# Designing a binder for a Cohnella HTH marR-type domain-containing protein

Target sequence: MKADLIDTISHYFLTDVRLLRKKLFTSFPTDKIPHHLTRSNLEVLFVLFELRRTSVTDLCNRLCISRPNMTPLINKLVQHDWVERQTSSEDRRVIQIAITTKGDQFCKEIHELLLSQIKLRLESLETEDLIELKRCMDSLKSIAKKISW

Starting binder: MSEEERERRRRELERELSRLQTIVRQALRELAEKAGKDDDEYLLDFFNFRWGVRQALEEGGSPEAAIRFVRAAIAAIRAEAEALGLELEALKKV

Computed backbone of the complex, before any changes:
């Protein structure tokens, strides 16, 4: 019965899928963050990781942080060589804030640490279970494309 | 379609992508507040979202791929909120 399947699958998403995610992830690796950088510093860094470069005004708008509060956040990131100030080639009056190679590499290292946590958990599974898990994930990806959003 | 029409379409999609990303950030902050998540849990969600958007743009080479990713992220946030019995004001804008 379609209604019974929908109910069963809904419960799997609320319970079993959620539990699996918790088993695969531990936490954000805050021990890798310099002790003088705050949550707001990291929010700025992660926006710049996505955008690569943007204006101070755009950062303020995207993060809903006033310019007086944004300036110290940027200064701290510049002091750590994770971002830098650049002049815009289109308008020299506009200061762009760009992620540096060092800041970009830091974000990539965070991603690798998160992946390694997942990989370590998956190593406890036998090869046959991993094959079945991949089959299930491939099927889920295919079906998810059919779900209207 | 002319090159001018293609560029207008691209700018329109980029504006929509930016709007949806703002909604996601607001929803993640609201979810963290209402669910009692600490900064580490919020930062994990925020980082994964930003990583995902960058990957979608790089792999798809277009705002359409990133918009699909962001809409999937919105659905995931809505499902988590529903499981916790929470309503997120930010998601009413979608």
């Amino acid at each position: 019965m379609k209604a019974d399947l929908i109910d069963t699958i809904s419960h799997y998403f609320l319970t079993d899928v959620r539990l699996l995610r918790k088993k695969l992830f531990t936490s954000f690796p805050t021990d890798k963050i310099p002790h003088h950088l705050t949550r707001s510093n990291l929010e700025v860094l992660f926006v710049l990781f996505e955008l690569r470069r943007t204006s101070v005004t755009d950062l303020c708008n995207r993060l809903c942080i006033s310019r007086p509060n944004m300036t110290p956040l940027i200064n701290k990131l510049v002091q750590h060589d994770w971002v830098e100030r650049q002049t815009s080639s289109e308008d020299r009056r506009v200061i762009q804030i760009a992620i540096t190679t060092k800041g970009d590499q830091f974000c990539k290292e965070i991603h690798e640490l998160l992946l390694s946590q997942i990989k370590l958990r998956l190593e406890s599974l036998e090869t046959e279970d991993l094959i079945e898990l991949k089959r299930c994930m491939d099927s889920l990806k295919s079906i998810a494309k059919k779900i209207s959003w | 379609m002319s090159e001018e029409e293609r560029e207008r379409r691209r700018r329109e999609l980029e504006r929509e992508l930016s709007r949806l990303q703002t909604i996601v950030r607001q929803a993640l902050r609201e979810l963290a507040e209402k669910a009692g998540k600490d900064d580490d849990e919020y930062l994990l969600d925020f980082f994964n979202f930003r990583w995902g958007v960058r990957q979608a743009l790089e792999e798809g080479g277009s705002p359409e791929a990133a918009i699909r990713f962001v809409r999937a992220a919105i659905a995931a946030i809505r499902a988590e909120a529903e499981a916790l019995g929470l309503e997120l004001e930010a998601l009413k804008k979608v």

All structures and outcomes are computed rather than measured, with each effect drawn from comparing predicted interfaces.

## Round 1

Q: Binder Q21, in helix 1, hydrogen-bonds to target E50. What's the binding verdict on Q to S at position 21?

A: Favorable: stronger predicted binding. Serine only grazes E50, and binder R29 loses its salt bridge with target E43, so the contacts don't explain the gain. This variant becomes the parent, the best design so far.

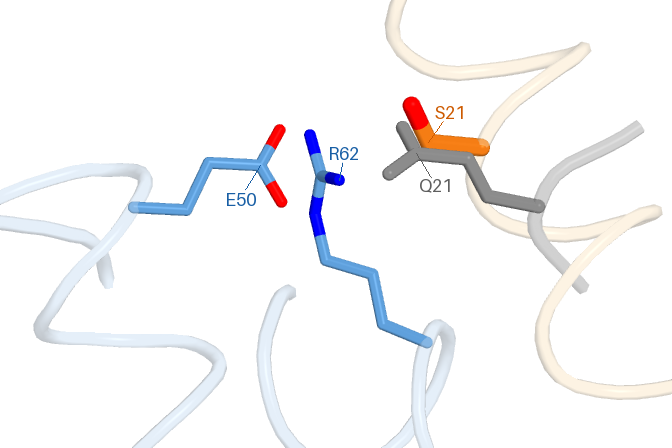
Q to S at position 21 near target E50 and R62, with the old side chain gray, the new one orange and target residues blue. Each close-up shows one of several predicted models, with close polar atoms joined by dashes; some don't hold up in repeat predictions, and the text doesn't count them.

## Round 2

Q: Binder R25, in helix 1, forms a salt bridge with target E43, packs against target L63 and hydrogen-bonds to its backbone. How does R to Y at position 25 affect the thermodynamic favorability of binding?

A: It is predicted to go up. Tyrosine gives up the salt bridge but keeps both L63 interactions. An aromatic ring may suit that leucine better than a flexible, charged chain, though contacts elsewhere also shift. The substitution is carried forward.

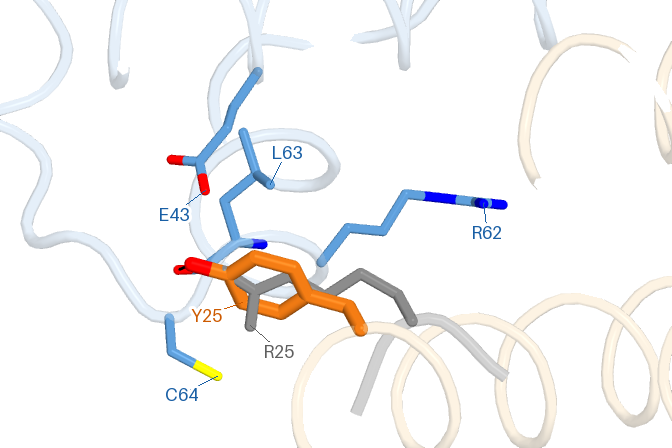
R to Y at position 25, with target E43, R62, L63 and C64.

## Round 3

Q: Binder F46, in helix 2, rests against target E43, F46 and V47. What does F to I at position 46 do to the strength of the complex?

A: It strengthens the modelled complex. Isoleucine only brushes target F46, while binder Y25 now packs against target E43 and loses its hydrogen bond to target L63. The smaller side chain may let its neighbors settle better. This becomes the parent.

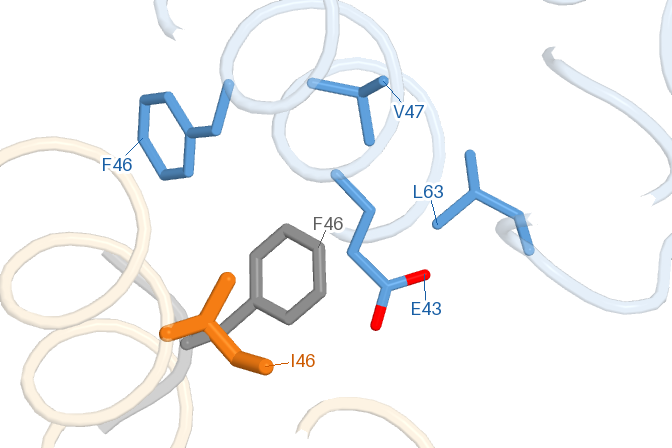
F to I at position 46, with target E43, F46, V47 and L63.

## Round 4

Q: Binder F47, in helix 2, nestles among target F28, F46, C107, I110, H111 and L114. Is the binder worse than the parent after F to A at position 47?

A: Yes, it is predicted to bind far worse, and no reliable bound arrangement emerges. A methyl group presumably cannot fill the largely hydrophobic pocket that held the ring. The parent stays.

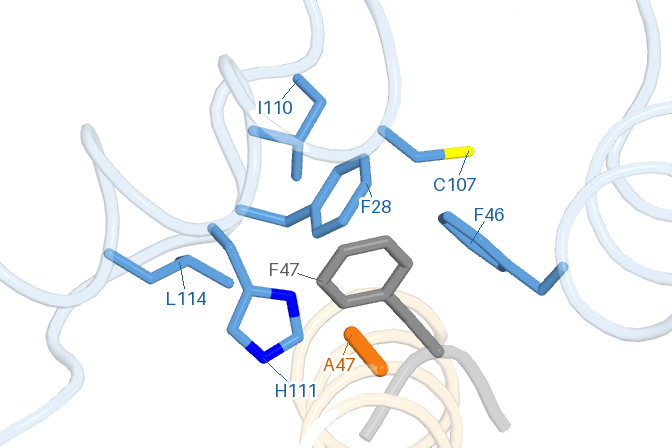
F to A at position 47, with target F28, F46, C107, I110, H111 and L114.

## Round 5

Q: Binder R50, in helix 2, packs against target F46, V47 and E50, pairs with E50's charge and lies near positive target R62. Would R to A at position 50 make a stronger or weaker candidate?

A: Neither; the predictions are about equivalent. Alanine touches only target F46, but binder S21 gains hydrogen bonds to target E50 and R62. These, and relief from repulsion, may offset the lost salt bridge. The parent keeps R50.

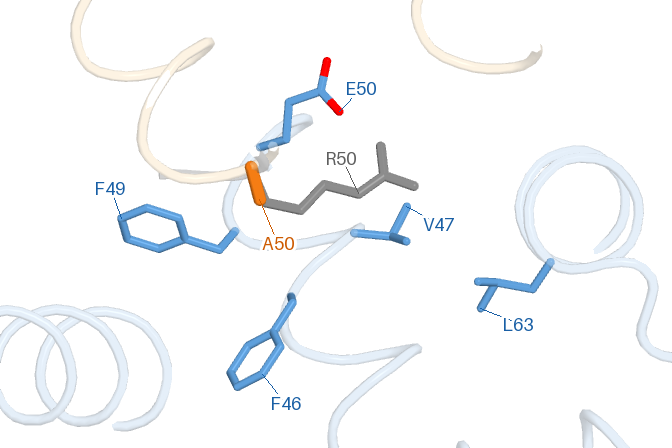
R to A at position 50, with target F46, V47 and E50.

## Round 6

Q: Binder Y42, in helix 2, lies against target R39 and E43 and hydrogen-bonds to the latter. What's the verdict on Y to R at position 42?

A: Indifferent: no real change in predicted binding. Arginine forms a salt bridge with E43, and binder D40 replaces binder D39 as the charge partner of target R39. The exchanges appear to balance, and Y42 stays.

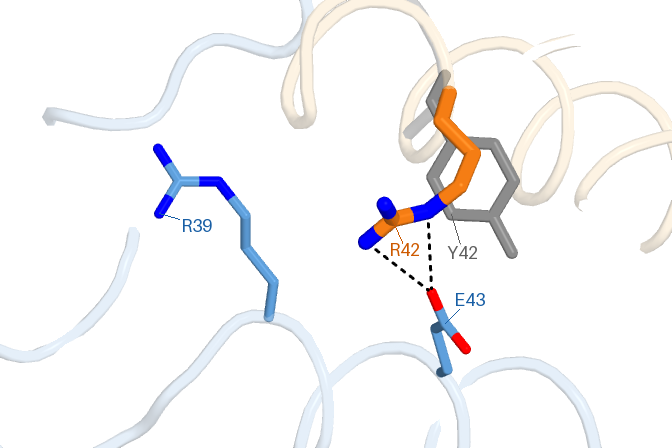
Y to R at position 42, with target R39 and E43.

## Round 7

Q: Binder L43, in helix 2, sits against target F28 and L42. How is the favorability of binding affected by L to Y at position 43?

A: It goes down in the prediction. Tyrosine keeps F28 but trades L42 for target R39. Its longer, polar-tipped ring probably fits this nonpolar spot less well. The substitution is dropped.

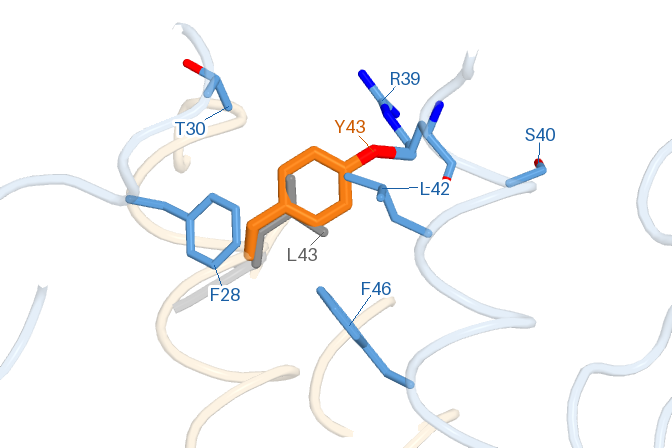
L to Y at position 43, with target F28, R39 and L42.

## Round 8

Q: Binder Y42 still packs against target R39 and E43, with a hydrogen bond to E43. What does Y to H at position 42 do to the complex's strength?

A: Nothing notable is predicted. Histidine hardly reaches E43, while binder D39 packs against target R39 and binder D40 gains contacts with target F28 and T30. As with arginine, neighbors may compensate. The parent is unchanged.

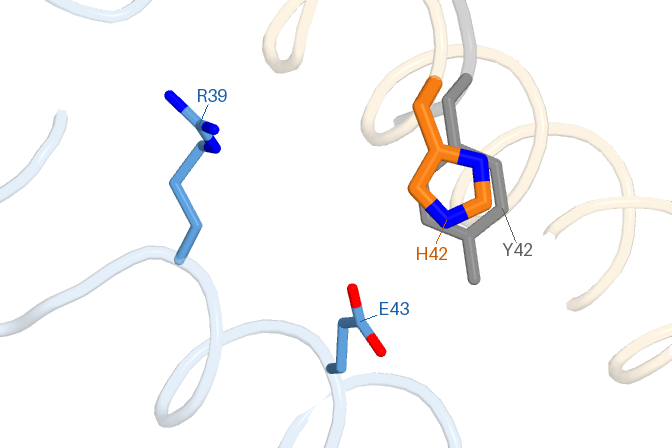
Y to H at position 42, with target R39 and E43.

## Round 9

Q: Binder L43 contacts target F28 and L42. Does L to Q at position 43 make a worse binder than the parent?

A: Yes, predicted binding is far worse. Like tyrosine, glutamine touches target F28 and R39 and loses L42. Both results suggest a need for nonpolar packing here, which an amide supplies even less well than a ring. L43 stays.

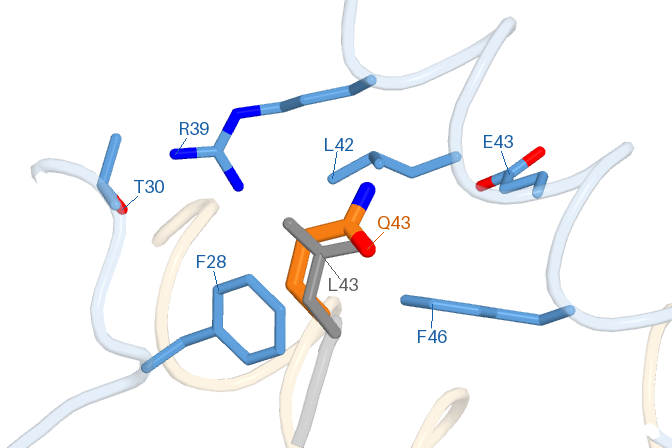
L to Q at position 43, with target F28, R39 and L42.

## Round 10

Q: Binder R29, in helix 1, lies close to the like charge of target R39. Would R to S at position 29 give a stronger or weaker candidate?

A: Neither; it seems equivalent in the model. Serine has only faint contact with R39. Binder D40 gains hydrogen bonds to target F28's backbone and T30, but binder D45 loses its salt bridge with target R21, perhaps cancelling any benefit. R29 is retained.

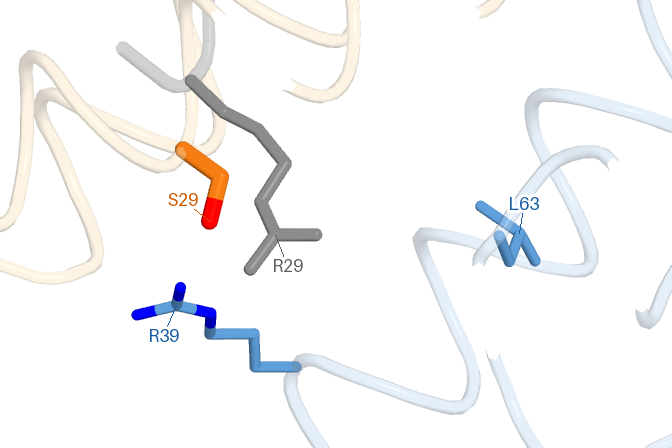
R to S at position 29, with target R39 and L63.

## Round 11

Q: Binder R71, in helix 3, skims target W149. What's the binding verdict on R to Y at position 71?

A: Indifferent: predicted binding holds steady. Tyrosine does pack against W149, but that residue ends the target chain and may be too mobile to offer much grip. The parent stands.

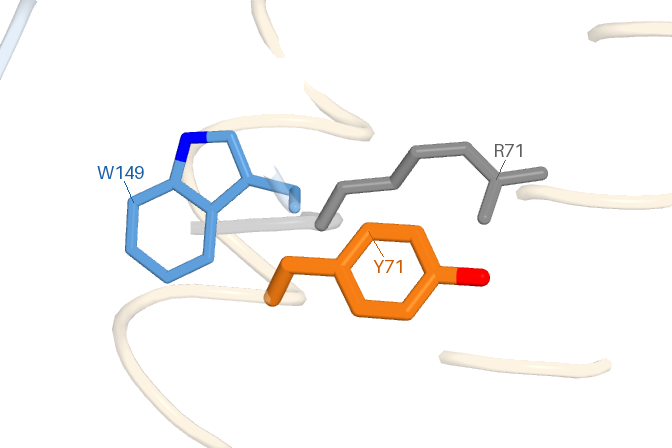
R to Y at position 71, with target W149.

## Round 12

Q: Binder A72, in helix 3, has no lasting contact with the target. How does A to M at position 72 affect the favorability of binding?

A: It is essentially unaffected in the prediction. Methionine just reaches target A144, probably burying too little surface to matter. The parent keeps alanine.

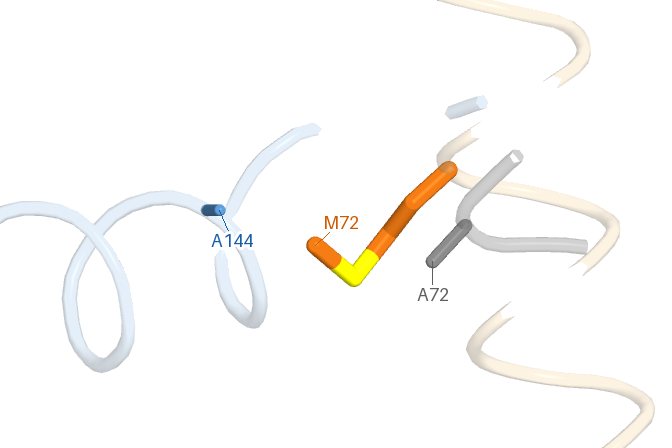
A to M at position 72, with target A144.

## Round 13

Q: Binder D40, in helix 2, leans on target S27 in a loop. What does D to I at position 40 do to the strength of the complex?

A: It weakens the predicted complex. Isoleucine keeps S27 and adds target F28, so lost packing is not the explanation. Aspartate may better suit the loop's polar groups and nearby target R39. D40 stays.

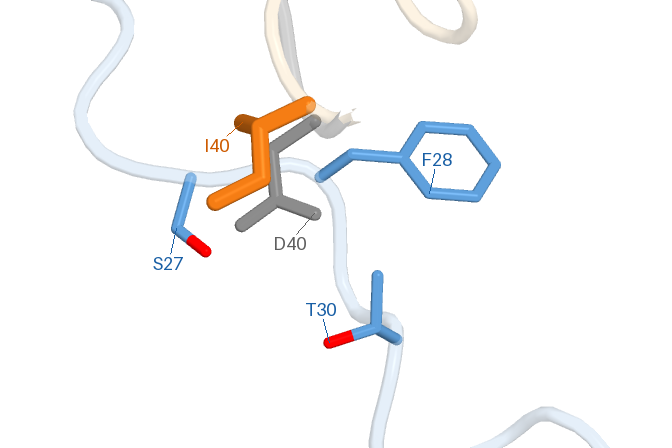
D to I at position 40, with target S27, F28 and T30.

## Round 14

Q: Binder V53, in helix 2, packs against target E50. Is the binder worse than the parent after V to L at position 53?

A: No, it is expected to bind about the same. Leucine meets the same glutamate, and its extra carbon apparently finds nothing more to grip. Valine remains.

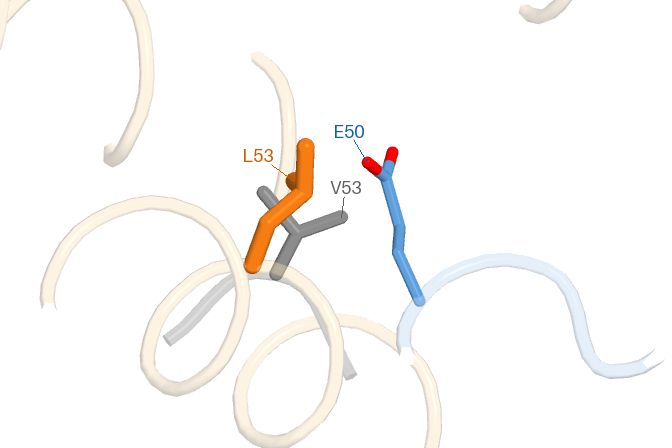
V to L at position 53, with target E50.

## Round 15

Q: Binder R78, in helix 3, lightly touches target W149. Would R to Q at position 78 make a stronger or weaker candidate?

A: Neither; the two are predicted to be about level. Glutamine makes no persistent target contact, suggesting the original touch contributes little. The parent is kept.

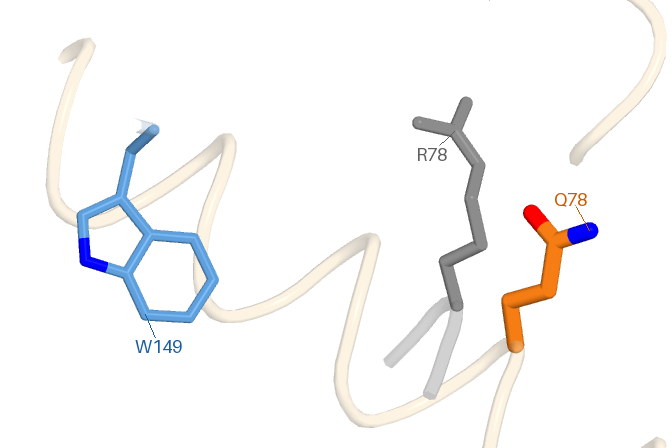
R to Q at position 78, with target W149.

## Round 16

Q: Binder L84, in helix 3, grazes target R18. What's the verdict on L to F at position 84?

A: Indifferent: no real change is predicted. The ring finds no stable partner on the target, so this position seems peripheral. L84 stays.

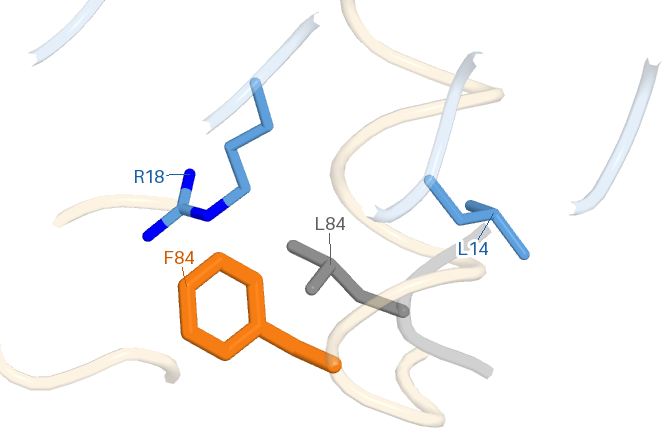
L to F at position 84, with target L14 and R18.

## What this target wants

The best design combines Q to S at position 21, R to Y at position 25 and F to I at position 46. Its interface is confidently modelled, and it is predicted to bind far better than the starting binder.

Final binder: MSEEERERRRRELERELSRLSTIVYQALRELAEKAGKDDDEYLLDIFNFRWGVRQALEEGGSPEAAIRFVRAAIAAIRAEAEALGLELEALKKV

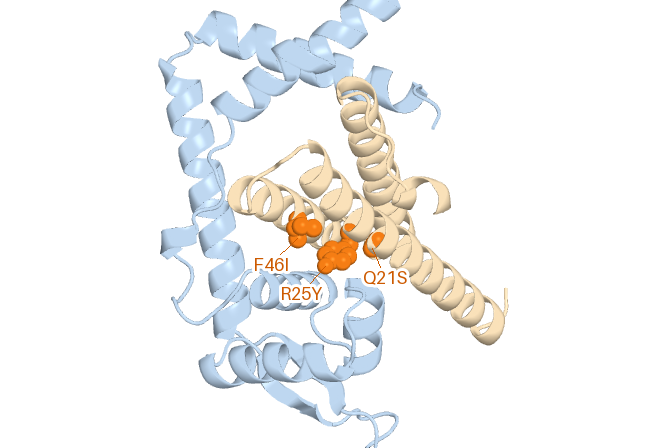
The final complex, with the target pale blue, the binder pale orange and side chains that differ from the start as orange spheres.

The predictions favor a hydrophobic core on binder helix 2: phenylalanine at position 47, in the pocket between target F28, F46 and the C107 to L114 stretch, and leucine at position 43, against target F28 and L42. Binder L44, W51 and R54 extend this face, though their importance is untested.

Around that core, the predictions prefer serine to glutamine at binder position 21, tyrosine to arginine at 25 beside target L63, and isoleucine to phenylalanine at 46. Binder positions 29, 42, 50 and 53, and helix 3 positions 71, 72, 78 and 84, tolerate the substitutions tried without benefiting.

They argue against shrinking binder F47, putting polar groups at position 43 or replacing D40 with a branched hydrophobic residue. Extra contacts alone do not ensure stronger predicted binding.